The target is a C1q domain-containing protein from Sauria.

Target sequence: LLLFLPEGLTGPRGDPGSPGSNGLPGEKGAQGECAVAPRSAFSAKRSESRSPPLPDEPIVFDIVLINEQGHYDSNTGKFMCEIPGLYYFTVHATVYRMSLQFDIMKNGKSVASFFQFYGNWPKPTSLSGGSLVRLEPEDEVWVQVTVGEYTGFYSSVKTDSIFTGFLVYSYWQNSPVFA

Starting minibinder sequence: GIEEQIEDIEFVIDETRKDIDDIEKLIAENPPPDASIFYILAPTVSLGIDPDLQQRINDLGRNAKPGNYPELLALLQQQLVELQARKAELEAQQ

Computed backbone of the complex, before any changes:
Amino acid sequence: LLLFLPEGLTGPRGDPGSPGSNGLPGEKGAQGECAVAPRSAFSAKRSESRSPPLPDEPIVFDIVLINEQGHYDSNTGKFMCEIPGLYYFTVHATVYRMSLQFDIMKNGKSVASFFQFYGNWPKPTSLSGGSLVRLEPEDEVWVQVTVGEYTGFYSSVKTDSIFTGFLVYSYWQNSPVFA
Amino acid sequence: GIEEQIEDIEFVIDETRKDIDDIEKLIAENPPPDASIFYILAPTVSLGIDPDLQQRINDLGRNAKPGNYPELLALLQQQLVELQARKAELEAQQ
């Protein structure tokens, strides 16, 4: 009975051999090195068109440049979040024939608005904007014109209009080593 | 300067030709009678073009239906002729 008290004090219960066995340092390093970082990124551009986008609807960037995870839907113009995290979205637009105001939308609410005056110049100008956005799974992000008079969204052979988004970091990755 | 004005009018000519091509394609598609488009002409005020024709085009384009497309096309073709004539005037001043 007293002979067992040293066992309760010490670890003859197989504990001593596990931590100090071969490969412990390599085991930790291997675990950290094998971790897979979540990914979410897309870029899409709008087909050449002289018809302005409809206000209060998602602008469709129908020509996919990058969409490897399939999180962007080129039929609806919407990004759907699958990985919770901090995202960055940008829009690079060409402005022609009318002023342009566009919003980056999250779930039907404007996150950021951008405006470029157009003074009836014979040639186009540009408007670019971006914002960091916190997303949870099933959150949707899209671009829209919210003021019907400011639909000067233009795309041509030499002047693309592009919507891009990517995961900066996920809320699933909280390893101090990655910070 | 004259060189810059010629470059600007060449840009607007190219845009107007693309618009003509787009309207021709719409006519060929035979859209339903209640379809509509919103069309705004490439700006010409700074180029010495008569603003009356520009206003007629924009008024027609605000809610153009397929029955309006032939007239819109004709007005755009007229606009292109005026732009080309203006370009020739500018070139003669060099």

Every structure and outcome here is computed, and no binding has been measured.

What does Ala42Pro do in the binder's loop? Predicted affinity holds about level, so the starting design remains the incumbent. Alanine rests against the target's Tyr96 and proline against its Arg97, apparently an even trade.

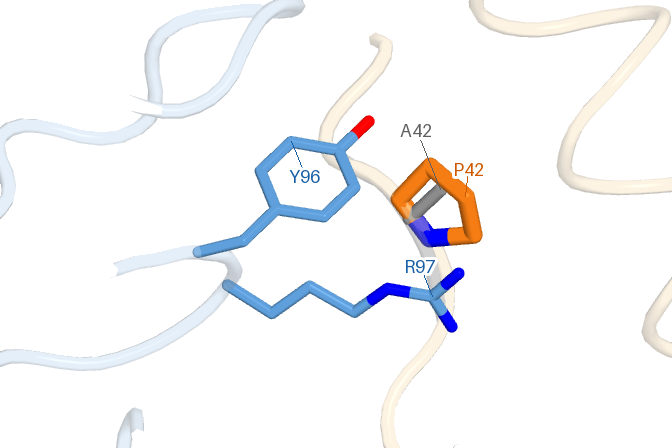
Ala42Pro beside target Tyr96 and Arg97, with the old side chain gray, the new one orange and target residues blue. Here and below, any dashes link polar atoms that lie close in one sampled model; some don't hold up in repeat predictions, and the text doesn't count them.

How does Phe11Ile + Glu15Lys + Pro43Phe fare? Predicted affinity falls steeply, and no reliable pose emerges. In the incumbent's first helix, Phe11 lies against target Tyr96, Lys123 and Pro124, while Glu15 pairs with target Arg97 and hydrogen-bonds to Tyr154. The loop's Pro43 also touches Tyr96 and Arg97. Lysine could repel that arginine, but the substitutions cannot be judged separately.

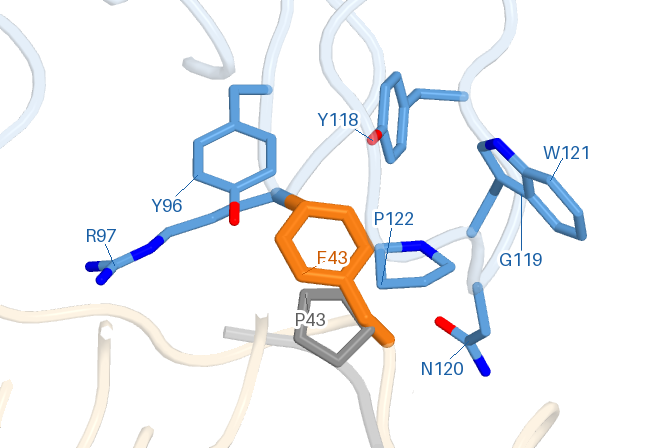
Pro43Phe among target Tyr96, Arg97, Asn120 and Trp121.

What about Val12Ala, in the first helix? Predicted affinity falls, and the binder's placement becomes uncertain. Valine contacts the target's Pro122, and alanine may be too short to preserve that nonpolar fit.

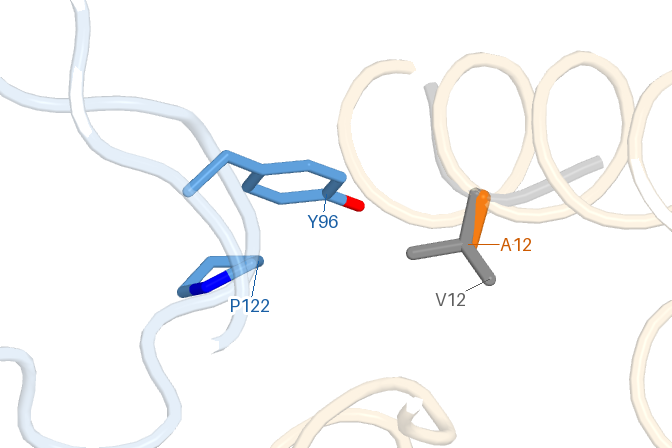
Val12Ala near target Tyr96 and Pro122.

What follows from Tyr39Asp in the loop? Predicted affinity falls. Tyrosine only grazes target Arg97, whereas aspartate settles against target Met98. Amid other rearrangements, binder Ile40 loses Met98 and Ala42 loses target Tyr96, so the cost may lie with the neighbors.

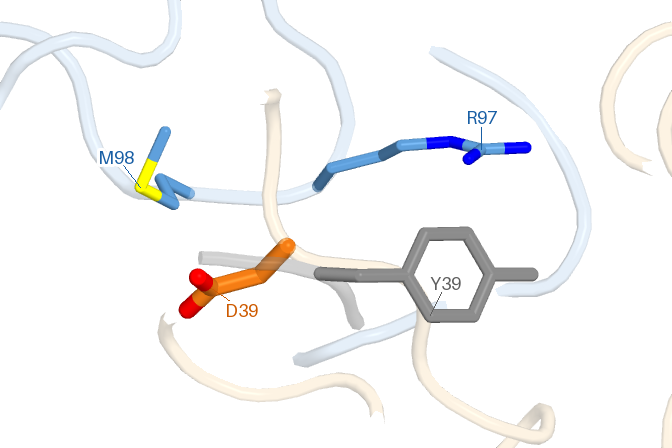
Tyr39Asp near target Arg97 and Met98, with the old binder overlaid on the new pose.

How does the first helix respond to Asp22Ala? Predicted affinity scarcely moves, and the incumbent stays. A salt bridge to target Arg50 gives way to simple packing against it. The bridge seems dispensable here, perhaps because binder Asp19 also pairs with Arg50.

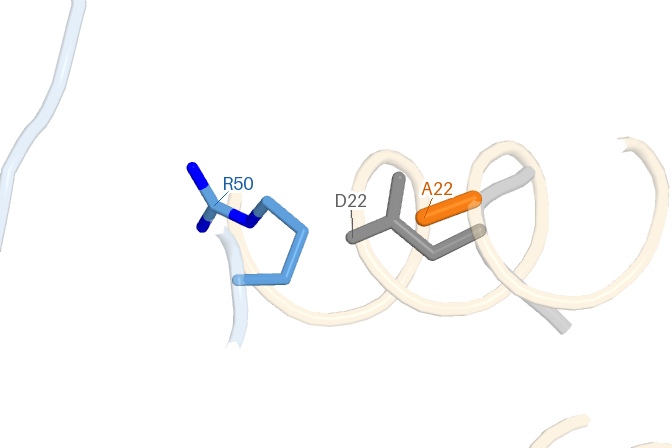
Asp22Ala beside target Arg50.

What happens with Asp8Trp + Tyr39Asp + Ile40Trp? Predicted affinity falls, without a trustworthy pose. Bulky rings replace binder Asp8, which pairs with target Lys123, and Ile40, which touches target Met98. Crowding is plausible, though Tyr39Asp is already unfavorable alone.

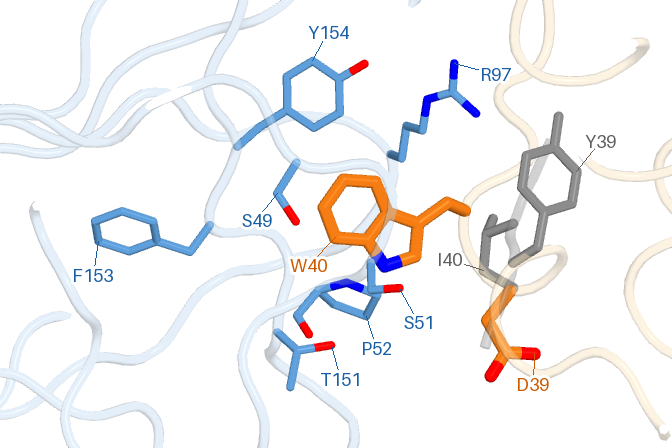
Ile40Trp and Tyr39Asp near target Ser51, Pro52 and Arg97.

And with Phe11Leu + Ala42Arg? Predicted affinity falls sharply, leaving the pose unresolved. Both original binder residues touch target Tyr96. Leucine lacks phenylalanine's flat face, and arginine brings positive charge near target Arg97; either could be responsible.

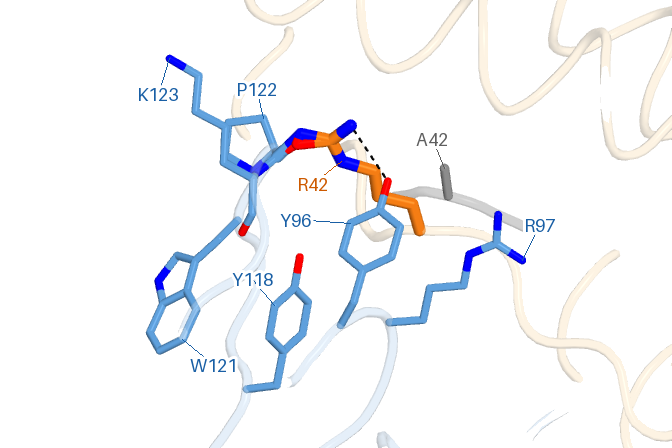
Ala42Arg near target Tyr96, Arg97 and Trp121.

What does Phe11Tyr alone do? Predicted affinity is essentially unchanged, and the incumbent keeps its place. Tyrosine meets the same target residues, Tyr96, Lys123 and Pro124, suggesting that the ring does the work and the hydroxyl adds little.

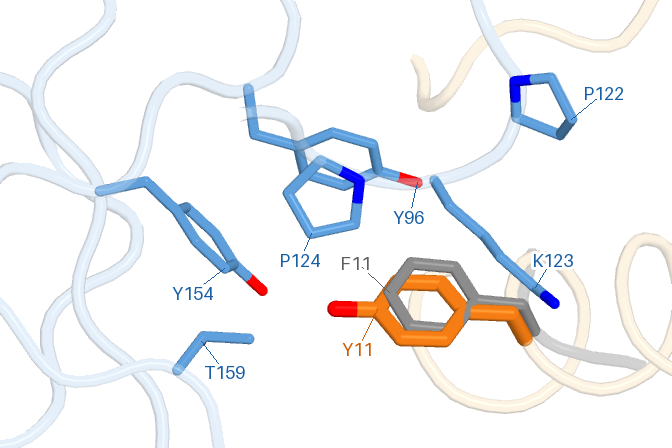
Phe11Tyr against target Tyr96, Lys123 and Pro124.

Where does Phe11Trp + Glu15Met + Tyr39Glu lead? Predicted affinity falls, and the complex cannot be modelled with confidence. Methionine cannot supply Glu15's salt bridge to target Arg97, tryptophan may be oversized for Phe11's site, and the loop again receives an acid at 39. No single cause stands out.

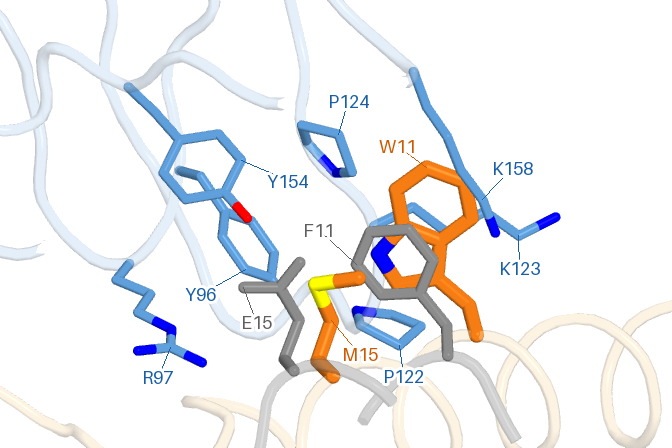
Phe11Trp and Glu15Met near target Tyr96, Arg97, Lys123 and Tyr154.

What comes of Glu7Asp + Phe38Glu + Ile40Leu? Predicted affinity rises, and this variant becomes the incumbent. In the first helix, Asp7 retains the salt bridge to target Lys123. In the loop, Glu38 keeps target Pro52 but gives up Met98. Leu40 preserves the Met98 contact and the backbone hydrogen bond to target Arg97, and adds packing on Pro52 and Arg97. That broader fit may help, although no substitution is tested alone.

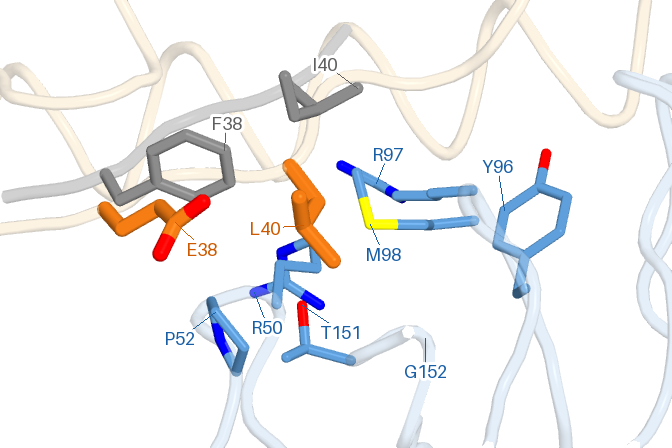
Ile40Leu and Phe38Glu near target Pro52, Arg97 and Met98.

How does Asp19Asn + Leu40Ala compare with this incumbent? Predicted affinity falls a long way. In the first helix, neutral Asn19 exchanges salt bridges with target Arg50 and Arg97 for a hydrogen bond to Arg50. Ala40 keeps its backbone bond but no longer reaches target Pro52 or Met98, and binder Lys18 loses its pairing with target Glu48. Lost charge and lost packing may both contribute.

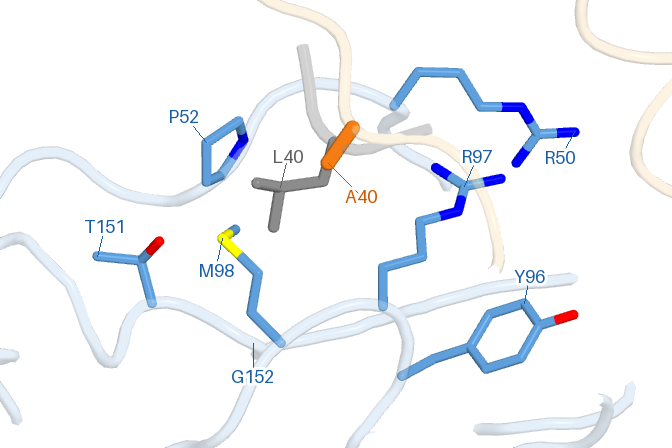
Leu40Ala near target Pro52, Arg97 and Met98.

What is the effect of Ser36Glu + Ala42Pro in the loop? Predicted affinity rises, and both substitutions carry forward. Binder position 36 has no lasting target contact before or after. The pose shifts, and where Ala42 only brushed the target, Pro42 nestles against its Arg50, Pro52 and Arg97, with a backbone hydrogen bond to Arg97. Binder Leu40 moves its backbone bond to target Ser51. Proline made no difference earlier, so any benefit from it probably depends on the altered loop around it.

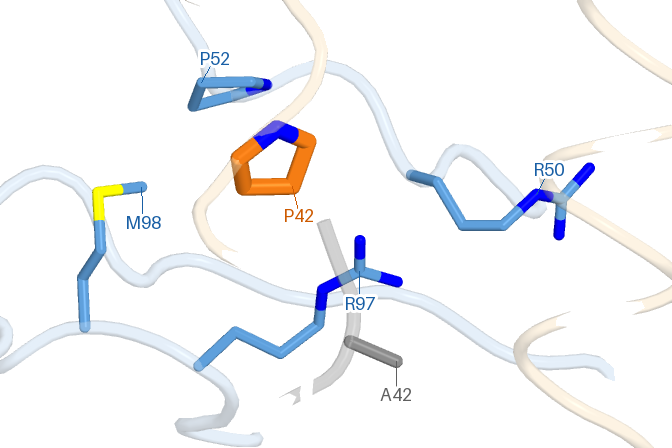
Ala42Pro near target Arg50, Pro52 and Arg97, with the old binder overlaid on the new pose.

What about Asp8Glu + Pro43Leu + Ala85Gln? Predicted affinity falls heavily. Glu8 still touches target Pro122 but loses the salt bridge to Lys123, despite keeping its charge. Leu43 retains a backbone bond to target Arg97 but loses Met98, while position 85, in the binder's third helix, stays clear of the target. Side-chain length at 8 and loop rigidity at 43 are both possible explanations.

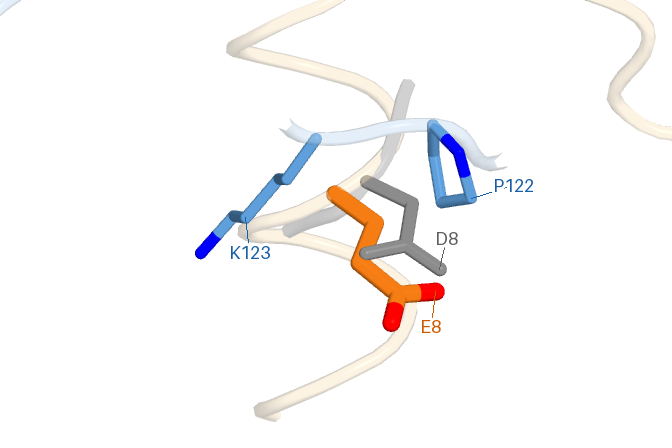
Asp8Glu beside target Pro122 and Lys123.

How does Phe11Ile + Leu40Phe turn out? Predicted affinity falls markedly. Ile11 keeps target Lys123 but loses Tyr96 and Pro124, and binder Asp7 no longer pairs with Lys123. Phe40 touches target Pro52 and Met98 but lacks the backbone bond to Ser51. Helix and loop are both disturbed, so the cost may be shared.

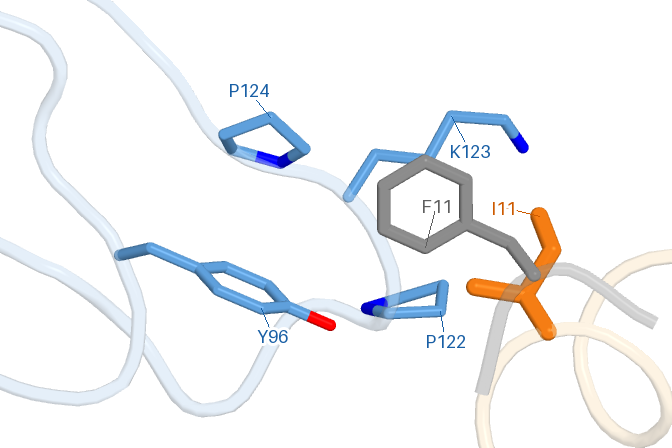
Phe11Ile near target Tyr96, Lys123 and Pro124.

What does Leu41Phe do in the loop? Predicted affinity rises, making this variant the incumbent. Leucine skims target Arg97, and phenylalanine has no persistent target contact, so its own contacts do not explain the gain. It may reshape the loop: binder Tyr39 now meets target Ser51 and Leu40 reaches target Leu54, although Pro42 loses its backbone bond to Arg97.

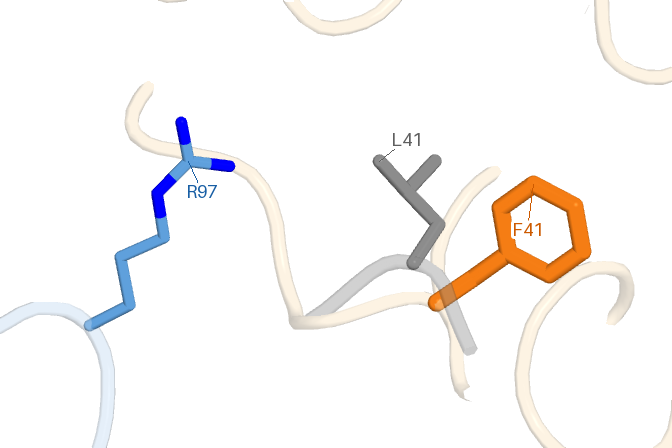
Leu41Phe with target Arg97.

What happens with Pro42Ser? Predicted affinity falls steeply. Proline sits snugly against target Arg50, Pro52 and Arg97, which serine only grazes. This lone substitution suggests that the present loop relies on proline's nonpolar ring, its backbone restraint, or both.

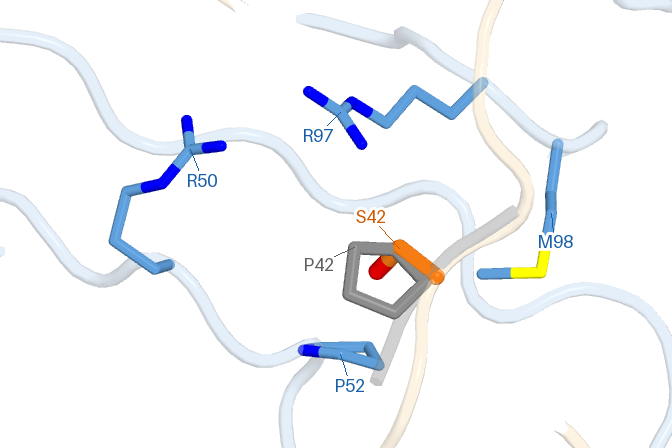
Pro42Ser among target Arg50, Pro52, Arg97 and Met98.

How does the first helix take Phe11Leu + Asp22Glu? Predicted affinity falls sharply. Like isoleucine, Leu11 holds target Lys123 but loses Tyr96 and Pro124, and binder Asp7 again loses its salt bridge. Glu22 fails to keep the pairing with target Arg50. Since alanine was tolerated at 22, albeit in an earlier design, the missing ring is the likelier cause.

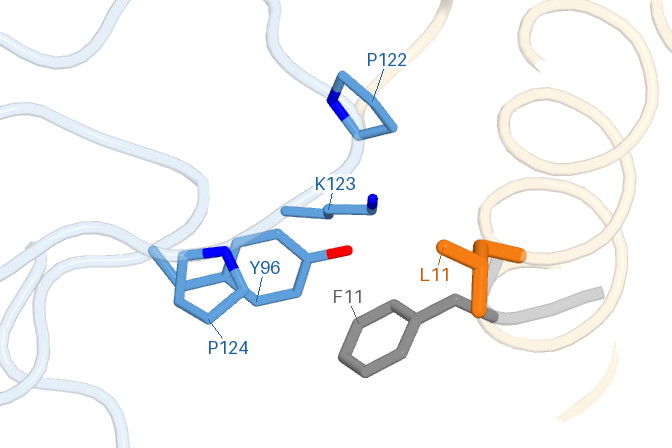
Phe11Leu near target Tyr96, Lys123 and Pro124.

And what of Phe11Tyr + Tyr39Thr? Predicted affinity falls. Tyr11 preserves the ring's contacts, but Thr39 hardly reaches target Ser51, and binder Pro43 loses its backbone bond to target Arg97. Phe11Tyr was neutral earlier, which points tentatively to position 39.

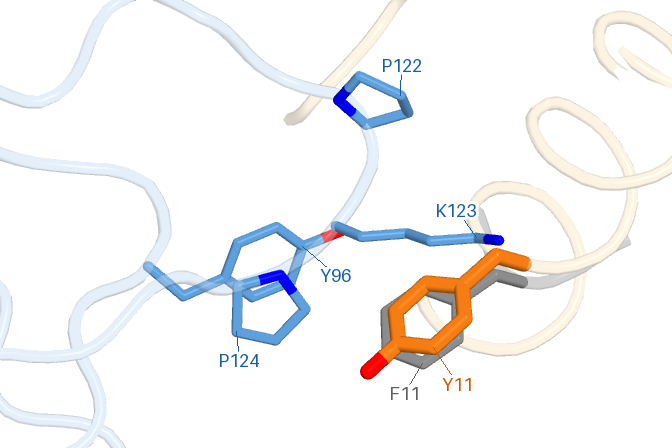
Phe11Tyr beside target Tyr96, Lys123 and Pro124.

The best design is therefore the incumbent carrying Glu7Asp + Ser36Glu + Phe38Glu + Leu41Phe + Ile40Leu + Ala42Pro. Its predicted affinity is far above the starting design's, and its interface is modelled with confidence.

Final sequence: GIEEQIDDIEFVIDETRKDIDDIEKLIAENPPPDAEIEYLFPPTVSLGIDPDLQQRINDLGRNAKPGNYPELLALLQQQLVELQARKAELEAQQ

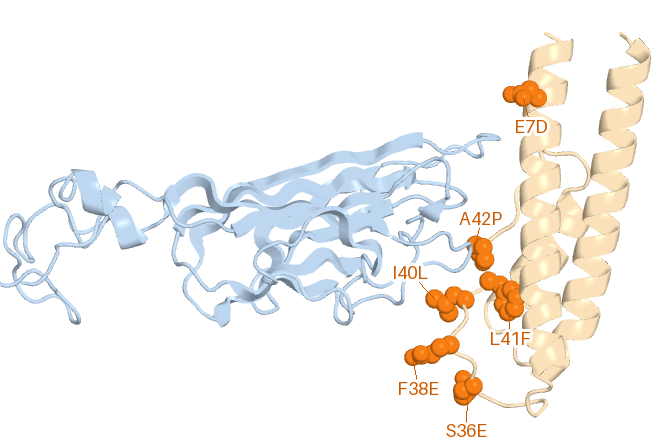
The final complex, with the target pale blue, the binder pale orange and side chains that differ from the start as orange spheres.

What, then, does this target want? Along the binder's first helix, the predictions favor phenylalanine or tyrosine at 11 against target Tyr96, Lys123 and Pro124, and valine at 12 against target Pro122. They also favor aspartates at 7 and 8 facing target Lys123, and acids at 15 and 19 facing target Arg97, though these charges are only changed in combinations. The acid at 22 appears less important.

In the binder's loop, they favor Tyr39 on target Ser51, Leu40 on target Pro52 and Leu54, and prolines at 42 and 43 beside target Arg97, with Phe41 apparently helping indirectly. They argue against alanine at 12, aspartate at 39 and serine at 42, and, on the weaker evidence of combined substitutions, against aliphatic residues at 11, loss of the acids facing Arg97, and either alanine or a bulky ring at 40.